Interviewer: How does an antibody grip a site where positive and negative side chains sit side by side, close to a nonpolar patch rich in proline? That is the problem posed by a DUF423 domain-containing protein from Fungi incertae sedis.

The target sequence, possibly one domain of the protein, is: MPSNVLLKAAAILGGTSIGLCSYGSHSIKNIQGITERQIESWSTASKYQQFGALSLLCLYSISKTSAIKPKRISLSATLIFSGTLMFSGSIYLLVLNKDRFKFLGPVTPIGGLAMMAGWFALLF

The starting antibody Fv is: VH: EVQLVQSGAEVKKPGSSVKVSCKASGYTFIYYMLSWVRQAPGQGLEWMGVINSFLAQINYAQKFQGRVTITADESTSTAYMELSSLRSEDTAVYYCARNDGGNGETLDYWGQGTLVTVSS VL: NFMLTQPHSVSESPGKTVTISCTRSSGSIKREAVQWYQQRPGSAPTTVIYEYIKRASGVPDRFSGSIDSSSNSASLTISGLKTEDEADYYCQSEGDIRYTLVFGGGTKLTVL

Here is the predicted structure of the unmutated complex.
Amino acid sequence: MPSNVLLKAAAILGGTSIGLCSYGSHSIKNIQGITERQIESWSTASKYQQFGALSLLCLYSISKTSAIKPKRISLSATLIFSGTLMFSGSIYLLVLNKDRFKFLGPVTPIGGLAMMAGWFALLF
Amino acid sequence: EVQLVQSGAEVKKPGSSVKVSCKASGYTFIYYMLSWVRQAPGQGLEWMGVINSFLAQINYAQKFQGRVTITADESTSTAYMELSSLRSEDTAVYYCARNDGGNGETLDYWGQGTLVTVSS
Amino acid sequence: NFMLTQPHSVSESPGKTVTISCTRSSGSIKREAVQWYQQRPGSAPTTVIYEYIKRASGVPDRFSGSIDSSSNSASLTISGLKTEDEADYYCQSEGDIRYTLVFGGGTKLTVL
Repeated sequence: MPSNVLLKAAAILGGTSIGLCSYGSHSIKNIQGITERQIESWSTASKYQQFGALSLLCLYSISKTSAIKPKRISLSATLIFSGTLMFSGSIYLLVLNKDRFKFLGPVTPIGGLAMMAGWFALLF
Repeated sequence: EVQLVQSGAEVKKPGSSVKVSCKASGYTFIYYMLSWVRQAPGQGLEWMGVINSFLAQINYAQKFQGRVTITADESTSTAYMELSSLRSEDTAVYYCARNDGGNGETLDYWGQGTLVTVSS
Repeated sequence: NFMLTQPHSVSESPGKTVTISCTRSSGSIKREAVQWYQQRPGSAPTTVIYEYIKRASGVPDRFSGSIDSSSNSASLTISGLKTEDEADYYCQSEGDIRYTLVFGGGTKLTVL
């Protein structure tokens, strides 16, 4: 990811994650048949989106210092960004309309693995 | 169309084991978990375990832990349930059933059932 | 882990309404969604209600589901009873451990 895209991605994920967290604390309970597990899943998704956003913001700051090779930062940022979208995004859609988005069930763990791989990419 | 076709009825002696097969068709096998449920004559449904072929994870009900082995062959889209150290109280109809594609909390398609009779 | 308790049997006349309860022994009934299965004699179970209230495809609208938080229970209601509704009915939720399932004891519905 280019550094100008990285900052914008971090800002969008961070800002929207706060709105989604607020929805998950209040209005989500109005969904008919919503379970406590689904509310917890939404909370987890918004918190991991916040984590992903902060991770991208940190990678942006590091990219300005030349402390880590640009290729490693780009790999880590791509995996964290795409993994965050897959993990948190799939959860949000499954909670809002499970019947329509059932096919996203496997996407959630793949997103989690991508986020993990993005962090471990900083070791190499 | 989704189908789950199970192996035929079996008669077993106490102390032996049984292996029931469940051939899946009409869907992508690894994208859905598959559960095993049994029903003793005149009794209710009892969940035994589930296999998630995508994540290579298996969960067993505590009652069957140590006696049940659930496996799958992705190349043939077939799941297997093996129950060892059979007793007469293991006489039951054994079902395979597909967990739903969302979070797997619903069993949406069921096999025809396999009667396993354990008698001395 | 928790248990789901159902009445052993219920009976009612054709055209009437019956309600089958499913009470959760520990934790909230709102914790995990409740599914309902119908099993006719000699047949495999089929889904009639999922996620507390949603009817499975092909299920008549006289089948409905509900939640009662005060009694910590979910219910299956069948209105306009027909003789073809005579079956065993099971409620089910996901257990405390992810991907494990818990069934209720089952309810035999007799249509007299």

Designer: It has to match the charges locally and cover the patch. All the structures and binding outcomes here come from computation, with no experimental measurement behind them. H: and L: mark the binder's heavy and light chains, and target residues have no prefix. Numbering runs sequentially along each chain, not by an antibody scheme.

At the start, H:Phe54 and H:Leu55 cover Pro106, Pro109 and Ile110. H:Asp100, H:Glu105 and L:Glu51 form salt bridges with Lys98, while L:Tyr50 and L:Lys54 hold Asp99. The CDR-L1 loop meets Glu36, Arg37 and Glu40.

Interviewer: What happens on changing L:isoleucine 53 to tyrosine?

Designer: The modelled interaction gets stronger. In CDR-L2, the isoleucine simply rests against Gln32. Tyrosine keeps that packing and adds a hydrogen bond to the Gln32 backbone, which a hydrocarbon side chain cannot make. That probably explains the gain, and this variant becomes the working design.

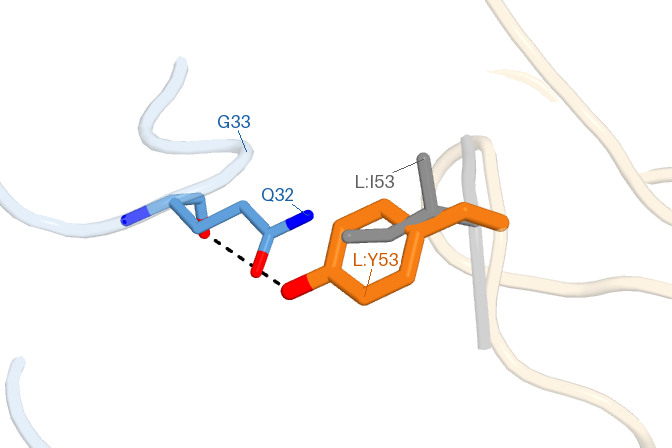
L:isoleucine 53 to tyrosine, with the old side chain gray, the new one orange, and target residues Gln32 and Gly33 blue. These views use one predicted model apiece and draw its polar contacts as dashes; the description keeps to bonds found in a majority of the models.

Interviewer: And H:asparagine 52 to tyrosine, together with H:aspartate 100 to glutamate?

Designer: The pair is favored by the calculation, and both join the working design. H:Tyr52 grazes Pro106, where asparagine had no stable contact. H:Glu100 in CDR-H3 keeps the salt bridge to Lys98 with a longer side chain, and L:Glu51 now also packs against that lysine. Either substitution could be responsible.

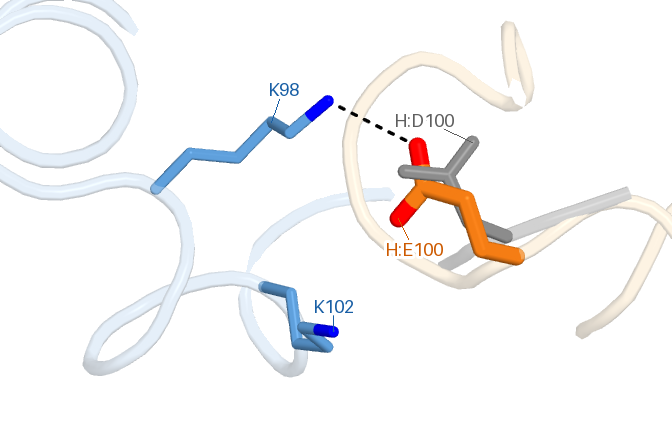
H:aspartate 100 to glutamate, shown with Lys98 and Lys102.

Interviewer: What about H:glycine 101 to aspartate?

Designer: It is predicted to weaken binding, so the glycine stays. Aspartate lies against Lys102, which glycine only brushed, but forms no salt bridge. Meanwhile the neighboring H:Gly102 loses its backbone hydrogen bond to the Lys102 backbone. The loop may depend on glycine's conformational freedom here.

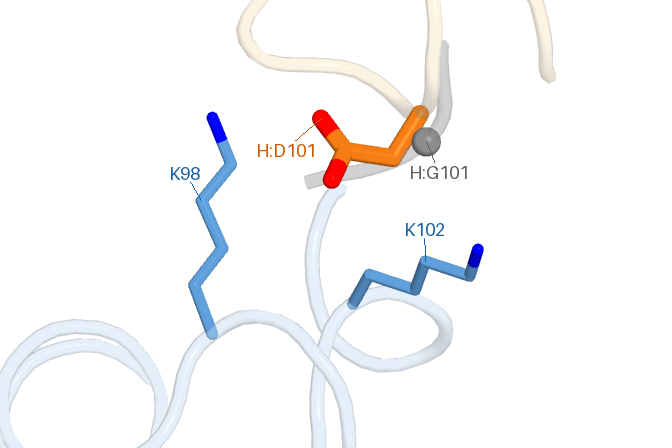
H:glycine 101 to aspartate, beside Lys98 and Lys102.

Interviewer: How does H:tyrosine 52 to leucine fare with H:glycine 101 to tryptophan?

Designer: This variant is expected to be a weaker binder. Tryptophan reaches Gly105 and Pro106, and L:Arg98 settles against Arg37. However, leucine gives up the light touch on Pro106, and the H:Gly102 backbone bond disappears again. The added packing apparently fails to cover the losses.

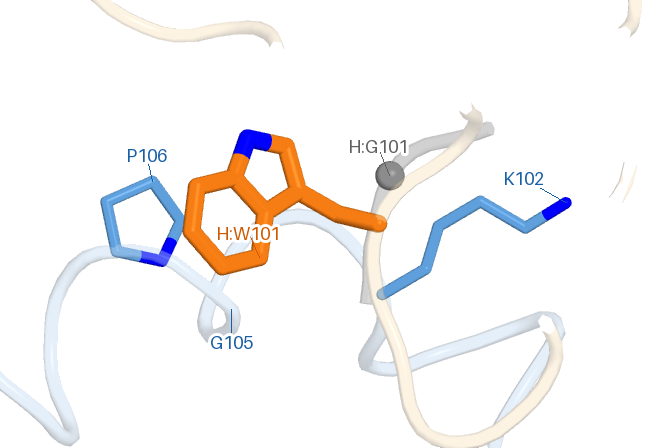
H:glycine 101 to tryptophan, with Lys102, Gly105 and Pro106.

Interviewer: In CDR-L1, what does L:serine 28 to isoleucine do?

Designer: Predicted binding stays about the same. Isoleucine packs against Glu36, which serine hardly reached, and L:Arg31 gains a salt bridge to that glutamate. The contacts do not explain why no benefit follows. The working design keeps serine.

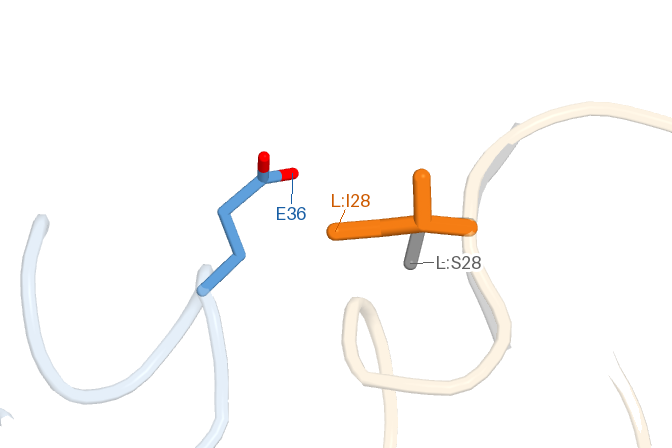
L:serine 28 to isoleucine, next to Glu36.

Interviewer: Suppose the substitutions are L:tyrosine 50 to glycine and L:arginine 98 to lysine?

Designer: Together they are expected to hurt. L:Tyr50 is a framework residue, yet it both hydrogen bonds to Asp99 and leans against it, and glycine does neither. In CDR-L3, lysine loses the arginine's marginal contact with Arg37. The tyrosine looks like the greater loss, though this variant does not isolate it.

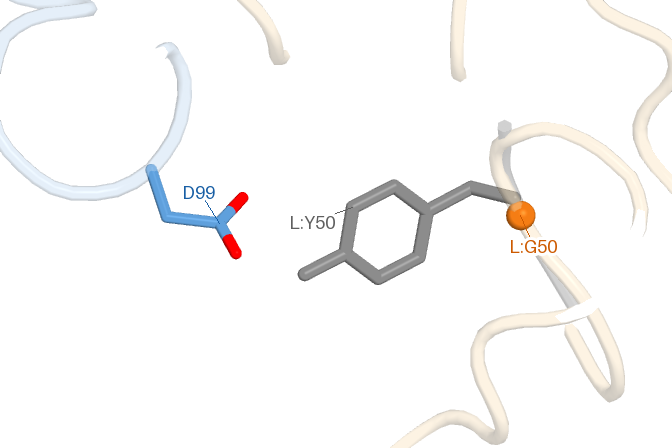
L:tyrosine 50 to glycine, shown with Asp99.

Interviewer: What comes of H:glycine 102 to leucine with L:glutamate 94 to tryptophan?

Designer: The modelled interaction gets much weaker. Leucine meets Gly105 and Thr108, but the backbone bond that glycine made with Lys102 is gone. Tryptophan lies against Arg37, replacing an acid that only skimmed it. Both new side chains find something to touch, which seems a poor trade for the backbone pairing and a negative charge near Arg37.

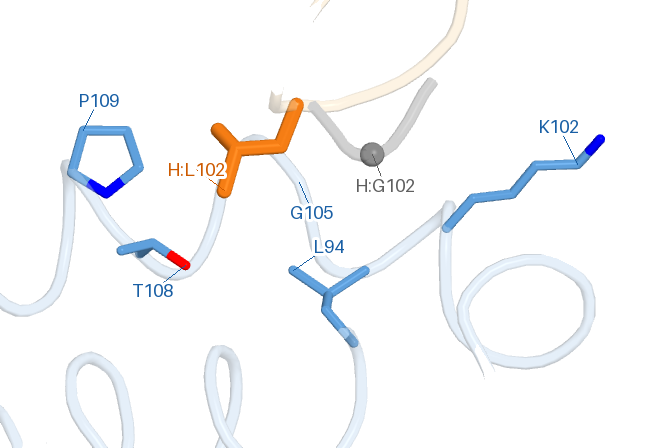
H:glycine 102 to leucine, among Leu94, Lys102, Gly105, Thr108 and Pro109.

Interviewer: And H:glutamate 100 to tryptophan plus L:glutamate 51 to aspartate?

Designer: The calculation disfavors them. Tryptophan spreads over Lys98, Asp99 and Lys102 but cannot replace the salt bridge to Lys98. The shorter L:Asp51 keeps its own bridge to Lys98 and no longer crowds the negative Asp99, though it stops packing against the lysine. The H:Gly102 backbone bond also goes, so there are several possible causes.

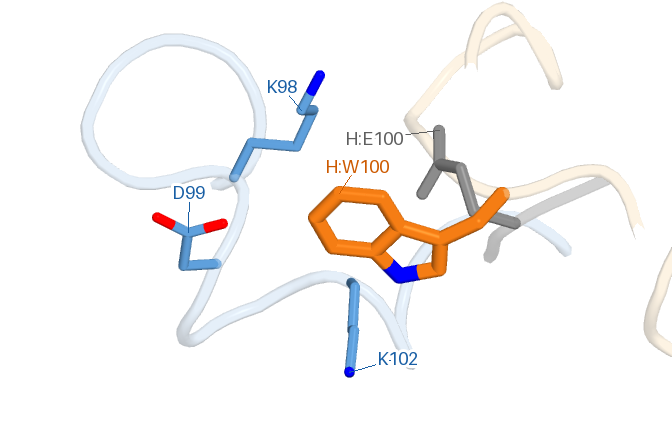
H:glutamate 100 to tryptophan, with Lys98, Asp99 and Lys102.

Interviewer: What about H:tyrosine 52 to phenylalanine and L:arginine 31 to valine?

Designer: Binding is predicted to weaken. Phenylalanine loses the faint contact with Pro106. Valine preserves the packing against Glu36 and the backbone bond with Arg37, and it removes a positive charge near that arginine, but it forfeits the salt bridge to Glu40. That bridge plausibly matters more than the repulsion relieved.

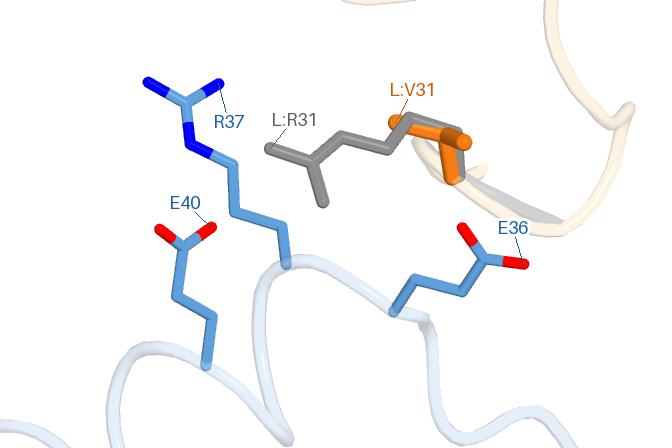
L:arginine 31 to valine, beside Glu36, Arg37 and Glu40.

Interviewer: How about H:glutamate 105 to arginine with L:glutamate 32 to threonine?

Designer: This pair is predicted to strengthen binding, and both enter the working design. Locally there are losses: H:Arg105 has no lasting contact where glutamate bridged to Lys98, and L:Thr32 still packs against Arg37 but without a salt bridge. Elsewhere, L:Glu94 now bridges to Arg37, L:Arg31 bridges to Glu36, and H:Phe54 gains packing against Pro106. The benefit may come from this rearrangement, and neither substitution can be credited alone.

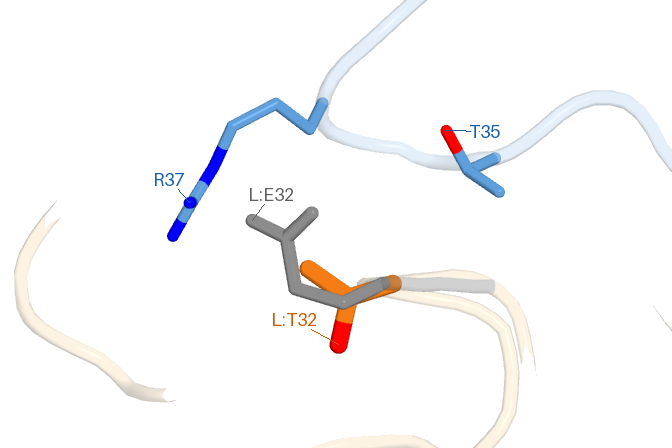
L:glutamate 32 to threonine, shown with Thr35 and Arg37.

Interviewer: From there, what do H:glycine 102 to glutamine and L:arginine 98 to valine do?

Designer: They are strongly disfavored by the calculation. Glutamine exchanges the Lys102 backbone bond for glancing contacts with Leu94, Lys98, Gly105 and Thr108. Valine loses the packing against Arg37, along with the like-charge approach. L:Gly95 gains a backbone hydrogen bond to Arg37, but H:Arg105 now lies near the positive Lys98. Suspicion again falls on replacing the glycine.

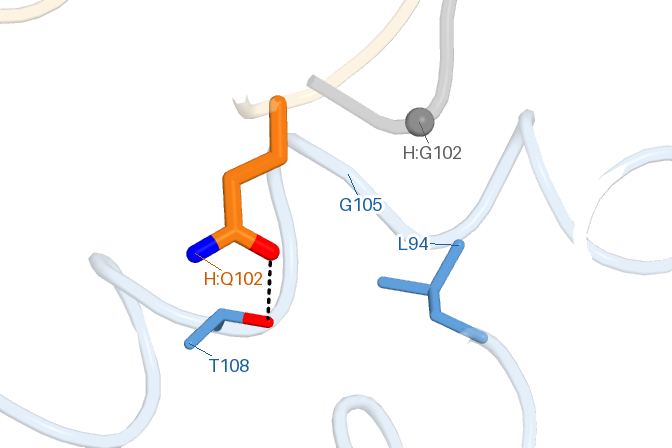
H:glycine 102 to glutamine near Leu94, Gly105 and Thr108, with the old binder laid onto the new pose.

Interviewer: And H:glycine 101 to leucine alongside L:arginine 31 to threonine?

Designer: A weaker binder is expected. Leucine contacts Lys102, Phe103 and Pro106, where glycine just brushed Lys98 and Lys102. Threonine hydrogen bonds to Glu36 and keeps the backbone bond with Arg37, and L:Gly95 bonds to Arg37 too. The salt bridges to Glu36 and Glu40 vanish, however, and a short neutral side chain may be unable to make up for them.

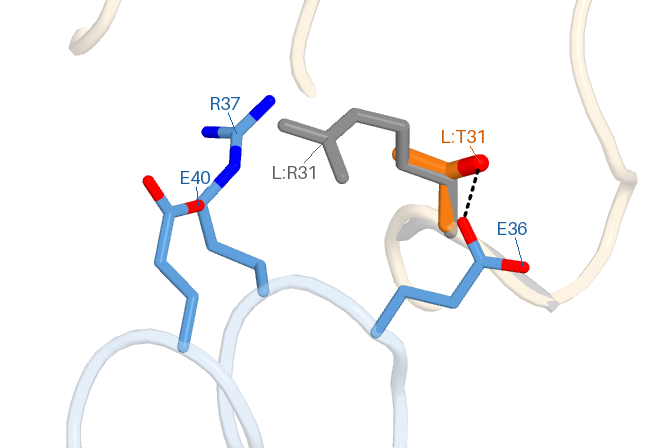
L:arginine 31 to threonine, with Glu36, Arg37 and Glu40.

Interviewer: What follows from H:asparagine 99 to glutamine and H:arginine 105 to glutamate?

Designer: The modelled interaction gets weaker. Neither position holds the target before or after, so the returning glutamate does not recover its earlier salt bridge. H:Gly101 gains a backbone hydrogen bond to Lys98 and H:Asn103 meets Gln38, while H:Gly102 lets go of Lys102. This suggests an indirect effect through the shape of CDR-H3.

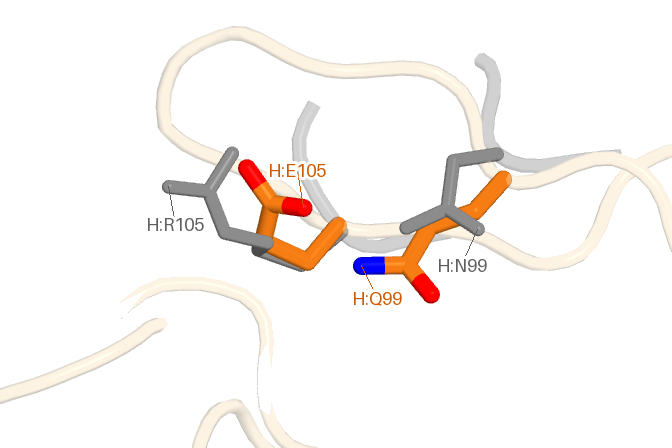
H:arginine 105 to glutamate and H:asparagine 99 to glutamine, with no target residue close enough to draw.

Interviewer: What about H:glycine 101 to alanine with H:asparagine 103 to threonine?

Designer: These are expected to hurt. Alanine packs against Lys102, and threonine grazes Lys98 where asparagine grazed Gly105. H:Glu100 gains packing against Lys98, but H:Arg105 approaches that lysine's like charge and H:Phe54 slips off Pro106. Even small changes in this loop seem to spread across the interface.

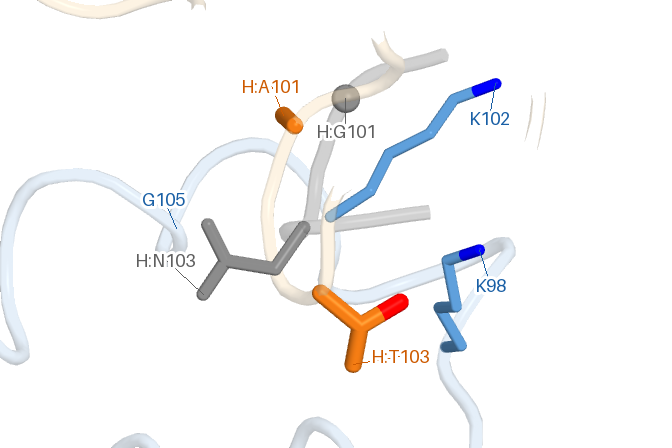
H:glycine 101 to alanine and H:asparagine 103 to threonine, with Lys98, Lys102 and Gly105.

Interviewer: What does H:glycine 102 to asparagine do on its own?

Designer: It is predicted to weaken binding greatly. Asparagine rests against Gly105 and loses the backbone bond to Lys102, and new contacts from L:Glu94 and L:Gly95 to Arg37 do not rescue it. Here the position is isolated. Since leucine and glutamine lose the same bond, the likely reason is that a side chain prevents the backbones from pairing.

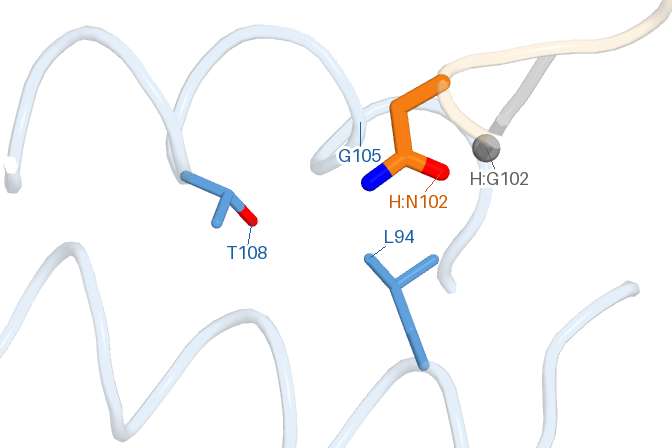
H:glycine 102 to asparagine near Leu94, Gly105 and Thr108, with the old binder laid onto the new pose.

Interviewer: In CDR-L2, how do L:glutamate 51 to glutamine and L:tyrosine 52 to leucine fare?

Designer: The variant is expected to be a far weaker binder. In the working design, the glutamate bridges to Lys98 and the tyrosine lies over Gly33 and Thr35. The variant cannot be placed reliably on the target, so its contacts are unknown. Losing the charge, the flat ring or both could be the cause.

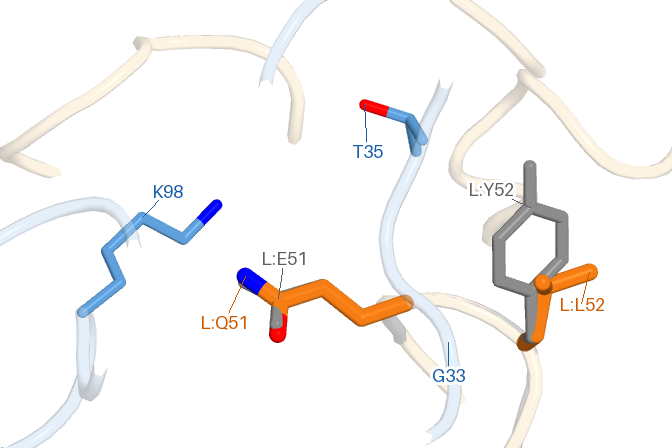
L:tyrosine 52 to leucine and L:glutamate 51 to glutamine near Gly33, Thr35 and Lys98, with the variant laid onto the earlier design's pose.

Interviewer: And H:phenylalanine 54 to asparagine with L:serine 28 to arginine?

Designer: The calculation disfavors this heavily. The phenylalanine in CDR-H2 covers Pro106, Pro109 and Ile110, whereas the small, polar asparagine holds none of them. L:Arg28 gains a salt bridge to Glu36, and L:Gly95 a backbone bond to Arg37. Uncovering the nonpolar patch probably outweighs those gains.

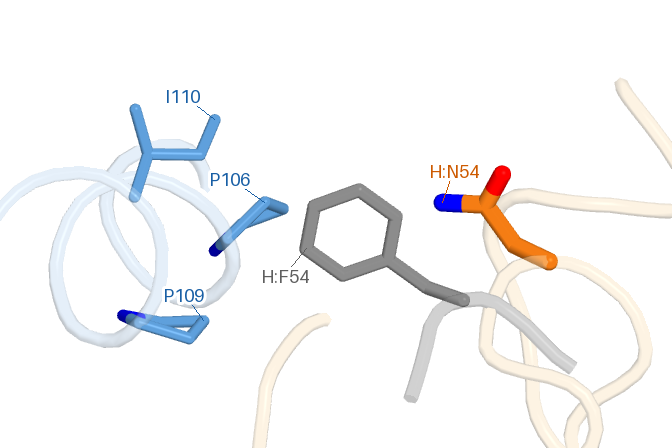
H:phenylalanine 54 to asparagine, beside Pro106, Pro109 and Ile110.

Interviewer: Which design comes out best overall?

Designer: The one carrying L:Tyr53, H:Tyr52, H:Glu100, H:Arg105 and L:Thr32. It is expected to be a much stronger binder than the start, and its interface is modelled with confidence.

Its sequence is: VH: EVQLVQSGAEVKKPGSSVKVSCKASGYTFIYYMLSWVRQAPGQGLEWMGVIYSFLAQINYAQKFQGRVTITADESTSTAYMELSSLRSEDTAVYYCARNEGGNGRTLDYWGQGTLVTVSS VL: NFMLTQPHSVSESPGKTVTISCTRSSGSIKRTAVQWYQQRPGSAPTTVIYEYYKRASGVPDRFSGSIDSSSNSASLTISGLKTEDEADYYCQSEGDIRYTLVFGGGTKLTVL

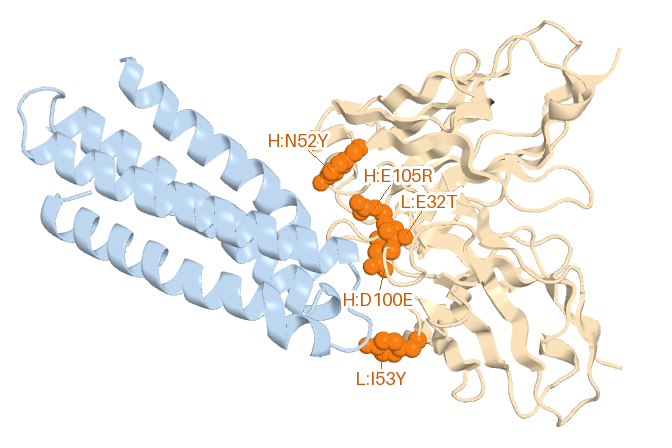
The whole final complex, with the target pale blue, the binder pale orange, and side chains that differ from the start as orange spheres.

Interviewer: So what does this target want from a binder?

Designer: Most clearly, the predictions favor H:Gly102, whose backbone pairs with Lys102, and H:Gly101 beside it. They also favor nonpolar cover for Pro106, Pro109 and Ile110, supplied by H:Phe54 with H:Tyr31 and H:Leu55. Tyrosines suit the light chain's part of the site, with L:Tyr53 bonding to the Gln32 backbone, L:Tyr52 over Gly33 and Thr35, and L:Tyr50 on Asp99.

The favored design matches charges locally, although that evidence comes from paired substitutions. L:Arg31 serves Glu36 and Glu40, L:Glu94 serves Arg37, L:Glu51 serves Lys98, and L:Lys54 serves Asp99, while H:Glu100 ends up bridging to Lys102. The predictions argue against putting side chains on those CDR-H3 glycines, stripping aromatic rings from the interface, or accepting extra packing at the cost of the backbone bond to Lys102.